Client: A methionine stands out on one helix of my target, a resolvase/invertase-type recombinase catalytic domain-containing protein from unclassified Marinobacterium. How does my 74-residue minibinder meet it?

Target: MSLFGYASIHDDEGKAQLQARLADSARVAGIELDSVAFEETSEPIQLLKILDKLKSGDLLLLSKVYDFTRLSSDQFAKVAQVLLEKQISIAACDVLDSVISLRSNDKARYLTSQVLIEMIAQQSQPARV

Starting binder: PLEEVEEILDRALSFFEDTGVAPFLVRFFERFLERYGLDDPSDNDLDEEAYILVASTFADVAKYFARRRERRRR

The predicted pose of the binder on its target:
Amino acid sequence: MSLFGYASIHDDEGKAQLQARLADSARVAGIELDSVAFEETSEPIQLLKILDKLKSGDLLLLSKVYDFTRLSSDQFAKVAQVLLEKQISIAACDVLDSVISLRSNDKARYLTSQVLIEMIAQQSQPARV
Amino acid sequence: PLEEVEEILDRALSFFEDTGVAPFLVRFFERFLERYGLDDPSDNDLDEEAYILVASTFADVAKYFARRRERRRR
């Protein structure tokens, strides 16, 4: 089980600030942060590389929910499918309870991850019931 | 354990009344609970800690989207 960090560069947030945020959250989760990738463009190239490396049971820590909500509906659907297929749990630094859930049991970790994924998916498709 | 979840949801719903997203999010969360078999805490194998974390995570994410919507209105 490895913890991967991901942050898109947006607004005035620099890499050092984002890396510190990810490191602080990894400390809260009680899990060593294995690596961090930064996305400097609008295309999720680095995210897709992480998804390719992820193994079943690995964890993905986002610097913020925006790292996923910035994606198009089609892009996020592909990301979510990979996360589901590989049984990857996610958390976001700006959703503290999702970070806390990473140190909890496997069921809590998975279900809180599904809350994040499904809520993001629902918001990317506001015209559907 | 149920009382803590209701309290978390009540605080989230109170916050959402001012943003206009609450009815959609409540229905979403009710359907989420049904899908994962969490709508009756006495009938599932989810421990108390996990139940509370799921509800509080939902509340936090809902607050994120409510704040994002408010910023866009300005």

Consultant: That is target M119, surrounded by binder F28 from helix 2 and F58, V61 and F65 from helix 3. All structures and outcomes here come from computation, not measurement.

Client: Is the E49I, L53I mutant expected to keep, gain or lose binding? In helix 3, E49 has no steady partner, while L53 rests against target I100 and S101.

Consultant: It is likely to lose binding. I49 only grazes target N105, and I53 trades target I100 for A108 and T112. Branching near the backbone may fit poorly at 53, though either mutation could be responsible.

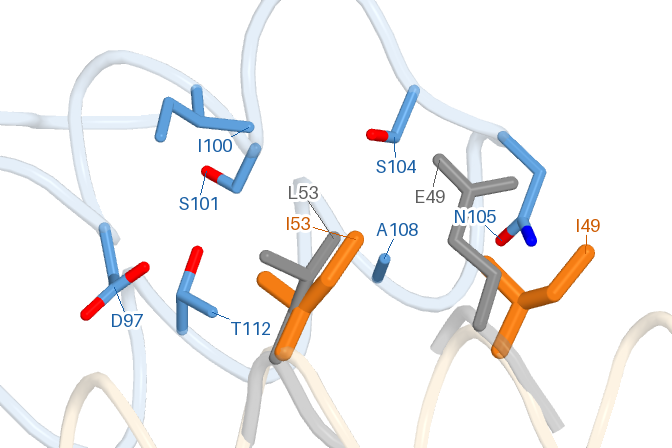
L53I and E49I near target I100, S101 and N105, with old side chains gray, new ones orange and target residues blue. The close-ups each come from a single predicted structure, whose polar contacts are dashed; the text goes by what most predictions agree on, which may be fewer bonds.

Client: Is D47S with T57Y worth synthesizing for tighter binding? Loop residue D47 brushes target N105, and T57 sits against target T112 and V115.

Consultant: No, predicted binding is far worse, and no reliable complex emerges. Tyrosine may be too large for threonine's place in the middle of helix 3.

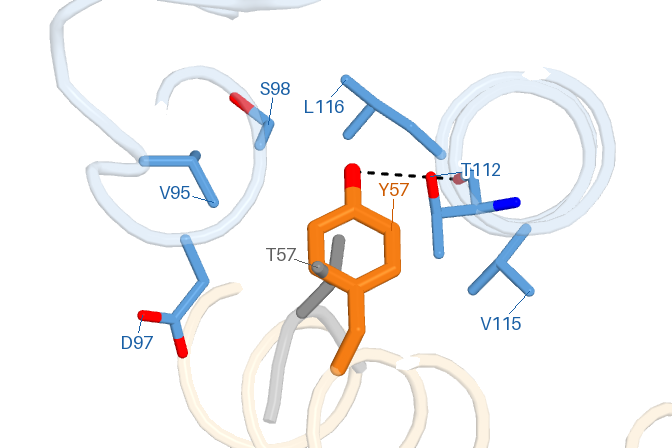
T57Y among target V95, T112 and V115.

Client: Does R35H with T57L improve binding? R35, in helix 2, forms a salt bridge with target E118, and T57 meets target T112 and V115.

Consultant: No, it is expected to bind far worse. Without a dependable structure I can only infer why: the salt bridge probably goes, and leucine, like tyrosine, may crowd position 57.

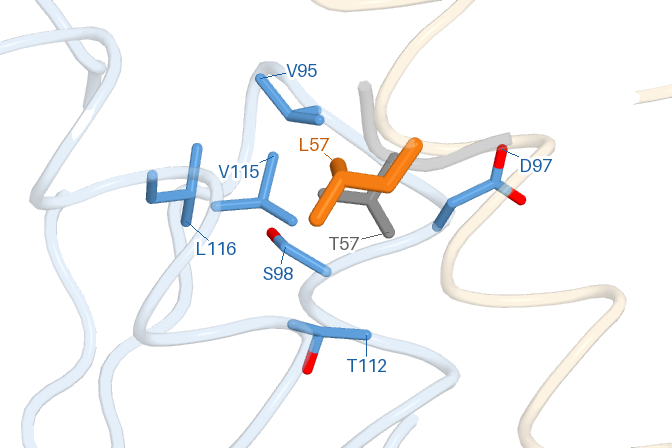
T57L beside target S98, T112 and V115.

Client: How would you categorise R35P with D60E? R35 pairs with target E118, while D60, in helix 3, lies near the similarly charged target D97.

Consultant: Strongly affinity-reducing in the prediction, which cannot place the binder with confidence. Proline probably disrupts helix 2 as it removes the salt bridge, and glutamate leaves an acid facing an acid.

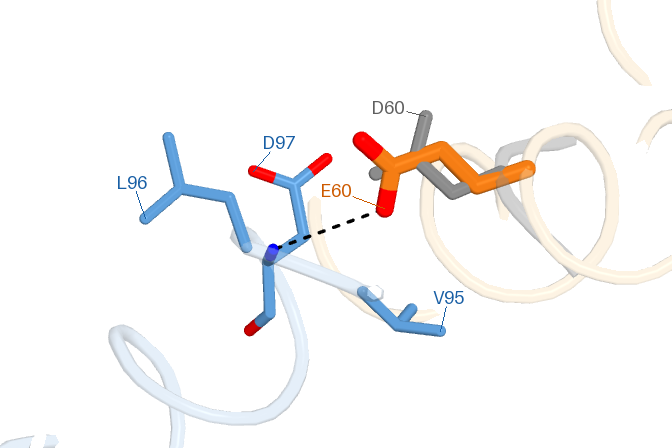
D60E near target V95, L96 and D97.

Client: Would S56G with D60Q make the binder better? S56 touches target D97, the same acid that D60 faces.

Consultant: Probably, yes, and this mutant becomes the current lead. G56 hardly reaches target D97, but Q60 lies against target V95 and D97 and hydrogen-bonds to the backbone of L96 and D97. A neutral amide plausibly relieves the repulsion, although the two mutations are not separated.

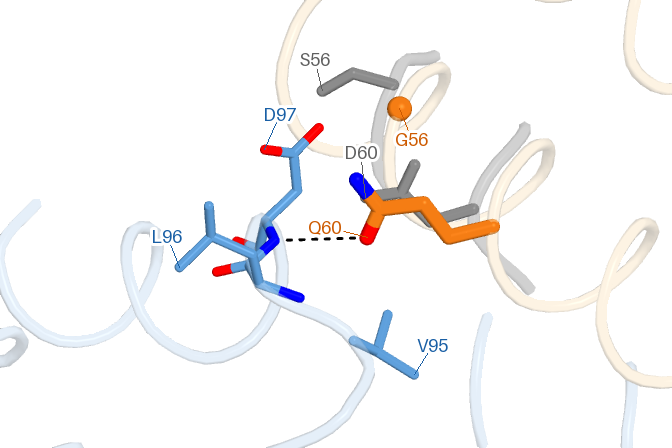
D60Q and S56G beside target V95, L96 and D97.

Client: After L38S and V54N, does the binder attach better than the current lead? Loop residue L38 touches target L111, and V54, in helix 3, touches target L111 and V115.

Consultant: No, it is predicted to attach far less well, with no convincing bound arrangement. Both replacements are polar and would probably give up water without finding hydrogen-bond partners on this greasy patch.

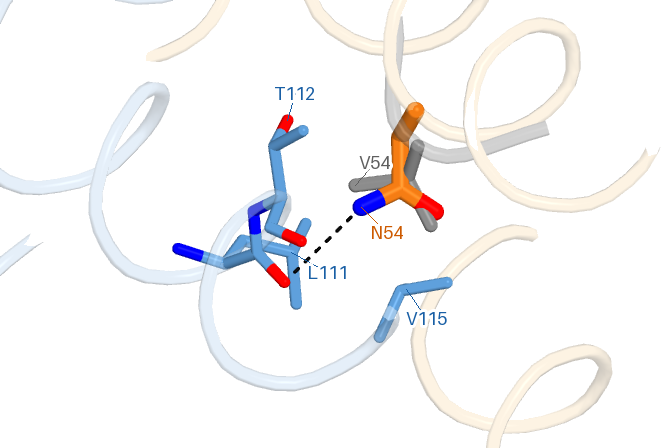
V54N near target L111, T112 and V115.

Client: Should L38W with L53S keep, gain or lose binding? L38 leans on target L111, and L53 on target D97, I100 and S101.

Consultant: It is likely to lose a great deal. The binder's placement is too uncertain to read contacts from. Serine may leave leucine's space empty, and tryptophan may be too bulky for the loop.

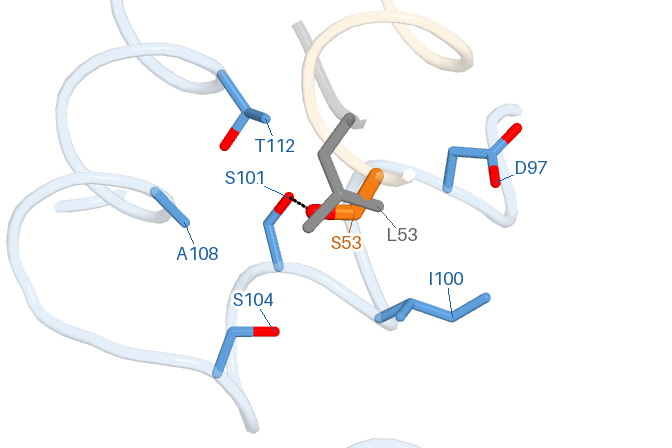
L53S beside target D97, I100 and S101.

Client: Is A50I with F65M worth making for a tighter grip? At opposite ends of helix 3, A50 meets target K107 and A108, and F65 meets target T69, M119, I120 and Q123.

Consultant: Probably not; predicted binding looks unchanged, so the current lead stays. I50 keeps alanine's partners, and M65 retains target M119 and Q123. Binder Y36 gains a hydrogen bond to target Q114, perhaps offsetting the lost contacts.

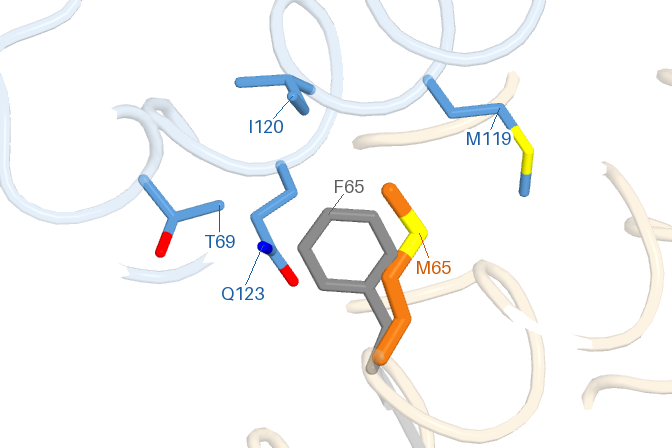
F65M among target T69, M119, I120 and Q123.

Client: Does L38F with E49Q help? In the current lead, L38 contacts target L111 and E49 hydrogen-bonds to target S104.

Consultant: No, modelled binding stays about the same, and neither mutation is kept. F38 still covers target L111 and also reaches K107, while Q49 preserves the hydrogen bond. Each seems to do its predecessor's job.

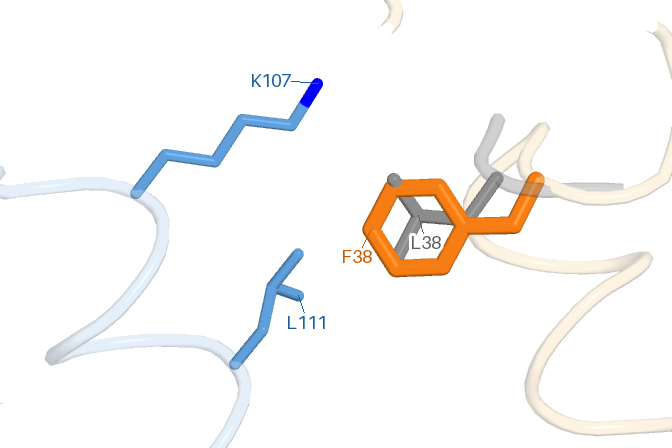
L38F beside target K107 and L111.

Client: Which category fits L53K with R68H? L53 lies against target D97, I100 and S101, and R68, late in helix 3, skims target T69.

Consultant: Affinity-reducing, by prediction. K53 holds on to target I100 alone, and H68 has no lasting contact. As with isoleucine and serine, the inference is that leucine fills this spot better, though each came with a second mutation.

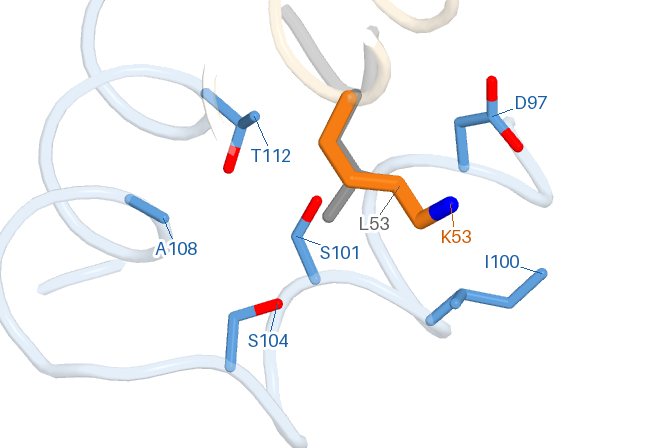
L53K near target D97, I100 and S101.

Client: Would Q60V with Y64L be an improvement? Q60 bonds to the backbone of target L96 and D97. Y64 rests on target V65 and T69, hydrogen-bonding to the latter.

Consultant: Probably not; it looks unchanged, and the current lead stands. V60 touches target V95, L64 makes only glancing contacts, and binder Y36 gains hydrogen bonds to target Q114 and E118. This suggests that shedding the negative charge at 60 matters more than glutamine's particular bonds.

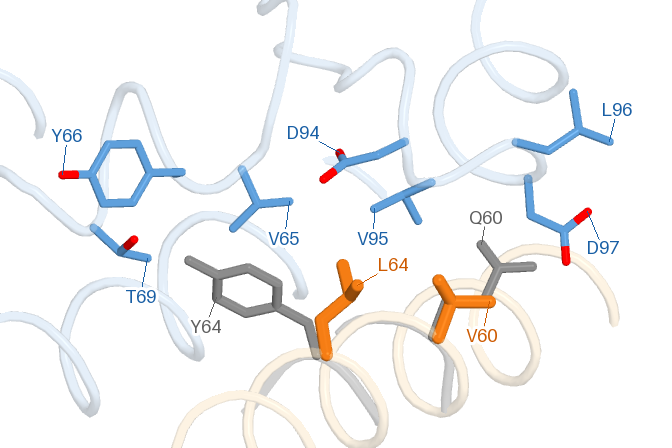
Y64L and Q60V near target V65, T69, V95 and D97.

Client: Does the binder attach better after L25E and N44P? L25, in helix 2, just reaches target Q123, and loop residue N44 has no regular target partner.

Consultant: Yes, it is predicted to attach better, and both mutations join the current lead. E25 hydrogen-bonds to target Q123, and binder F24 now settles against that glutamine too. P44 stays off the target. The new bond may anchor helix 2, or proline may stiffen the loop; their shares are unknown.

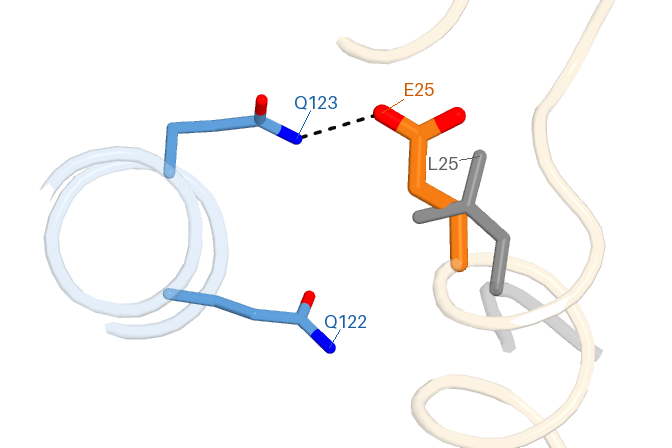
L25E beside target Q122 and Q123.

Client: What is expected of A50Q with F58I: binding kept, gained or lost? A50 sits by target K107 and A108, and F58 against target M119.

Consultant: Some is likely lost. Q50 keeps only target A108. Although I58 touches target V115 and M119, binder F24 and E25 let go of target Q123. Reshaping helix 3's face may shift how helix 2 sits.

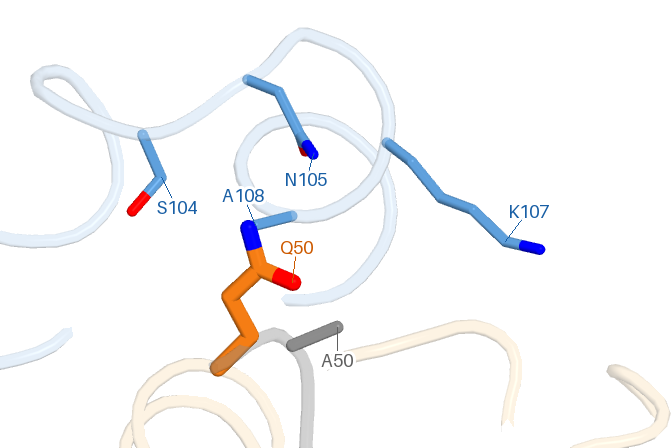
A50Q near target K107 and A108.

Client: Is R35A with V54Y worth synthesizing? R35 has its salt bridge to target E118, and V54 nestles against target L111 and V115.

Consultant: No, it is expected to bind far worse. A35 loses the bridge. Y54 keeps valine's partners, but binder F24 and E25 lose their hold around target Q122 and Q123. The large ring may wedge the surfaces apart, compounding the missing charge pair.

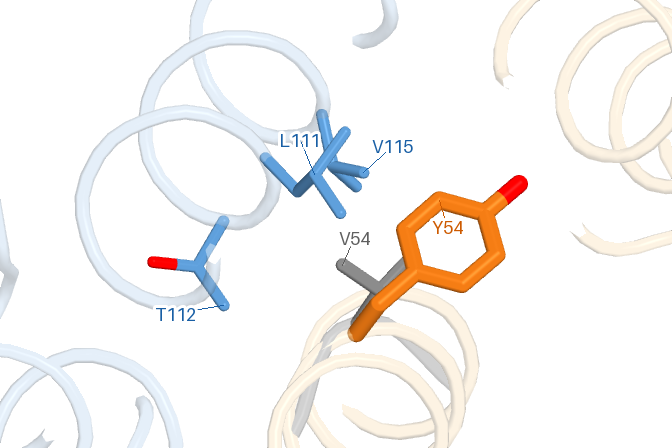
V54Y among target L111, T112 and V115.

Client: Does A50M with V54Q raise binding? A50 contacts target K107 and A108, and V54 contacts target L111 and V115.

Consultant: No, computed binding falls sharply. M50 exchanges target K107 for S104, Q54 exchanges target L111 for T112, and binder E25 again loses its hydrogen bond. Since isoleucine appears tolerated at 50, suspicion falls on 54, where asparagine, tyrosine and glutamine all accompany large losses.

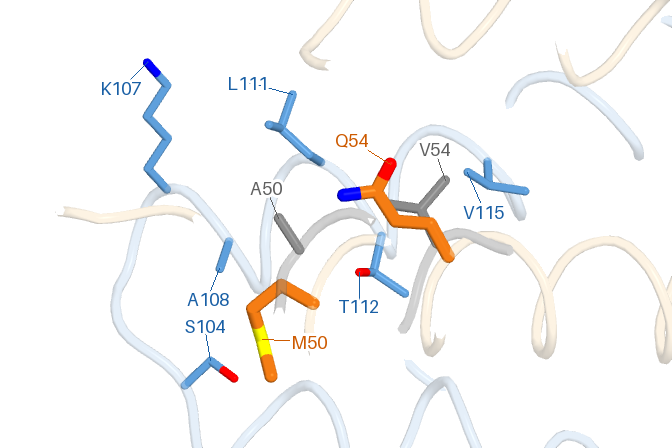
V54Q and A50M near target S104, A108, L111 and V115.

Client: How would you classify E25D with F28L? E25 hydrogen-bonds to target Q123, and F28 spans target V115, E118, M119 and Q122.

Consultant: As strongly affinity-reducing, according to the prediction. Neither D25 nor L28 keeps a steady target contact. Both are smaller versions of similar chemistry, so they probably lack the reach.

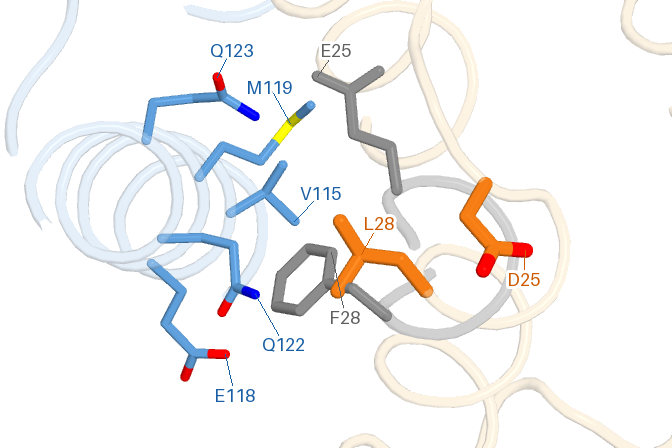
F28L and E25D near target V115, M119, Q122 and Q123.

Client: Which design comes out best overall?

Consultant: The one carrying L25E, N44P, S56G and D60Q. It is predicted to bind far better than the start, with a confidently modelled interface.

Final binder: PLEEVEEILDRALSFFEDTGVAPFEVRFFERFLERYGLDDPSDPDLDEEAYILVAGTFAQVAKYFARRRERRRR

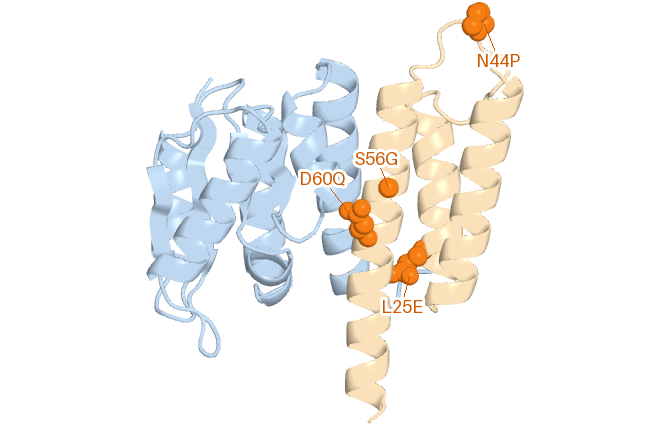
The whole final complex, with the target pale blue, the binder pale orange and side chains that differ from the start as orange spheres.

Client: So what does this target want from a binder?

Consultant: The predictions favor hydrophobic cover along target L111, V115 and M119. The binder supplies it with aromatic F28, F32 and F58, compact V54 and V61, and leucine or phenylalanine at 38. Beside these, they favor leucine at 53 against target I100 and S101, and the small T57. Binder Y64 and F65 extend the interface to target T69, but appear more forgiving.

Around that core, they favor matched polar groups: binder R35 opposite target E118, a glutamate at 25 long enough to reach target Q123, and an uncharged residue at 60 beside target D97. Because the mutations come in pairs, each preference is an inference. The predictions argue against bulk at 57, polar or large residues at 54, replacing leucine at 53, shortening 25 and 28, and giving up the salt bridge at 35.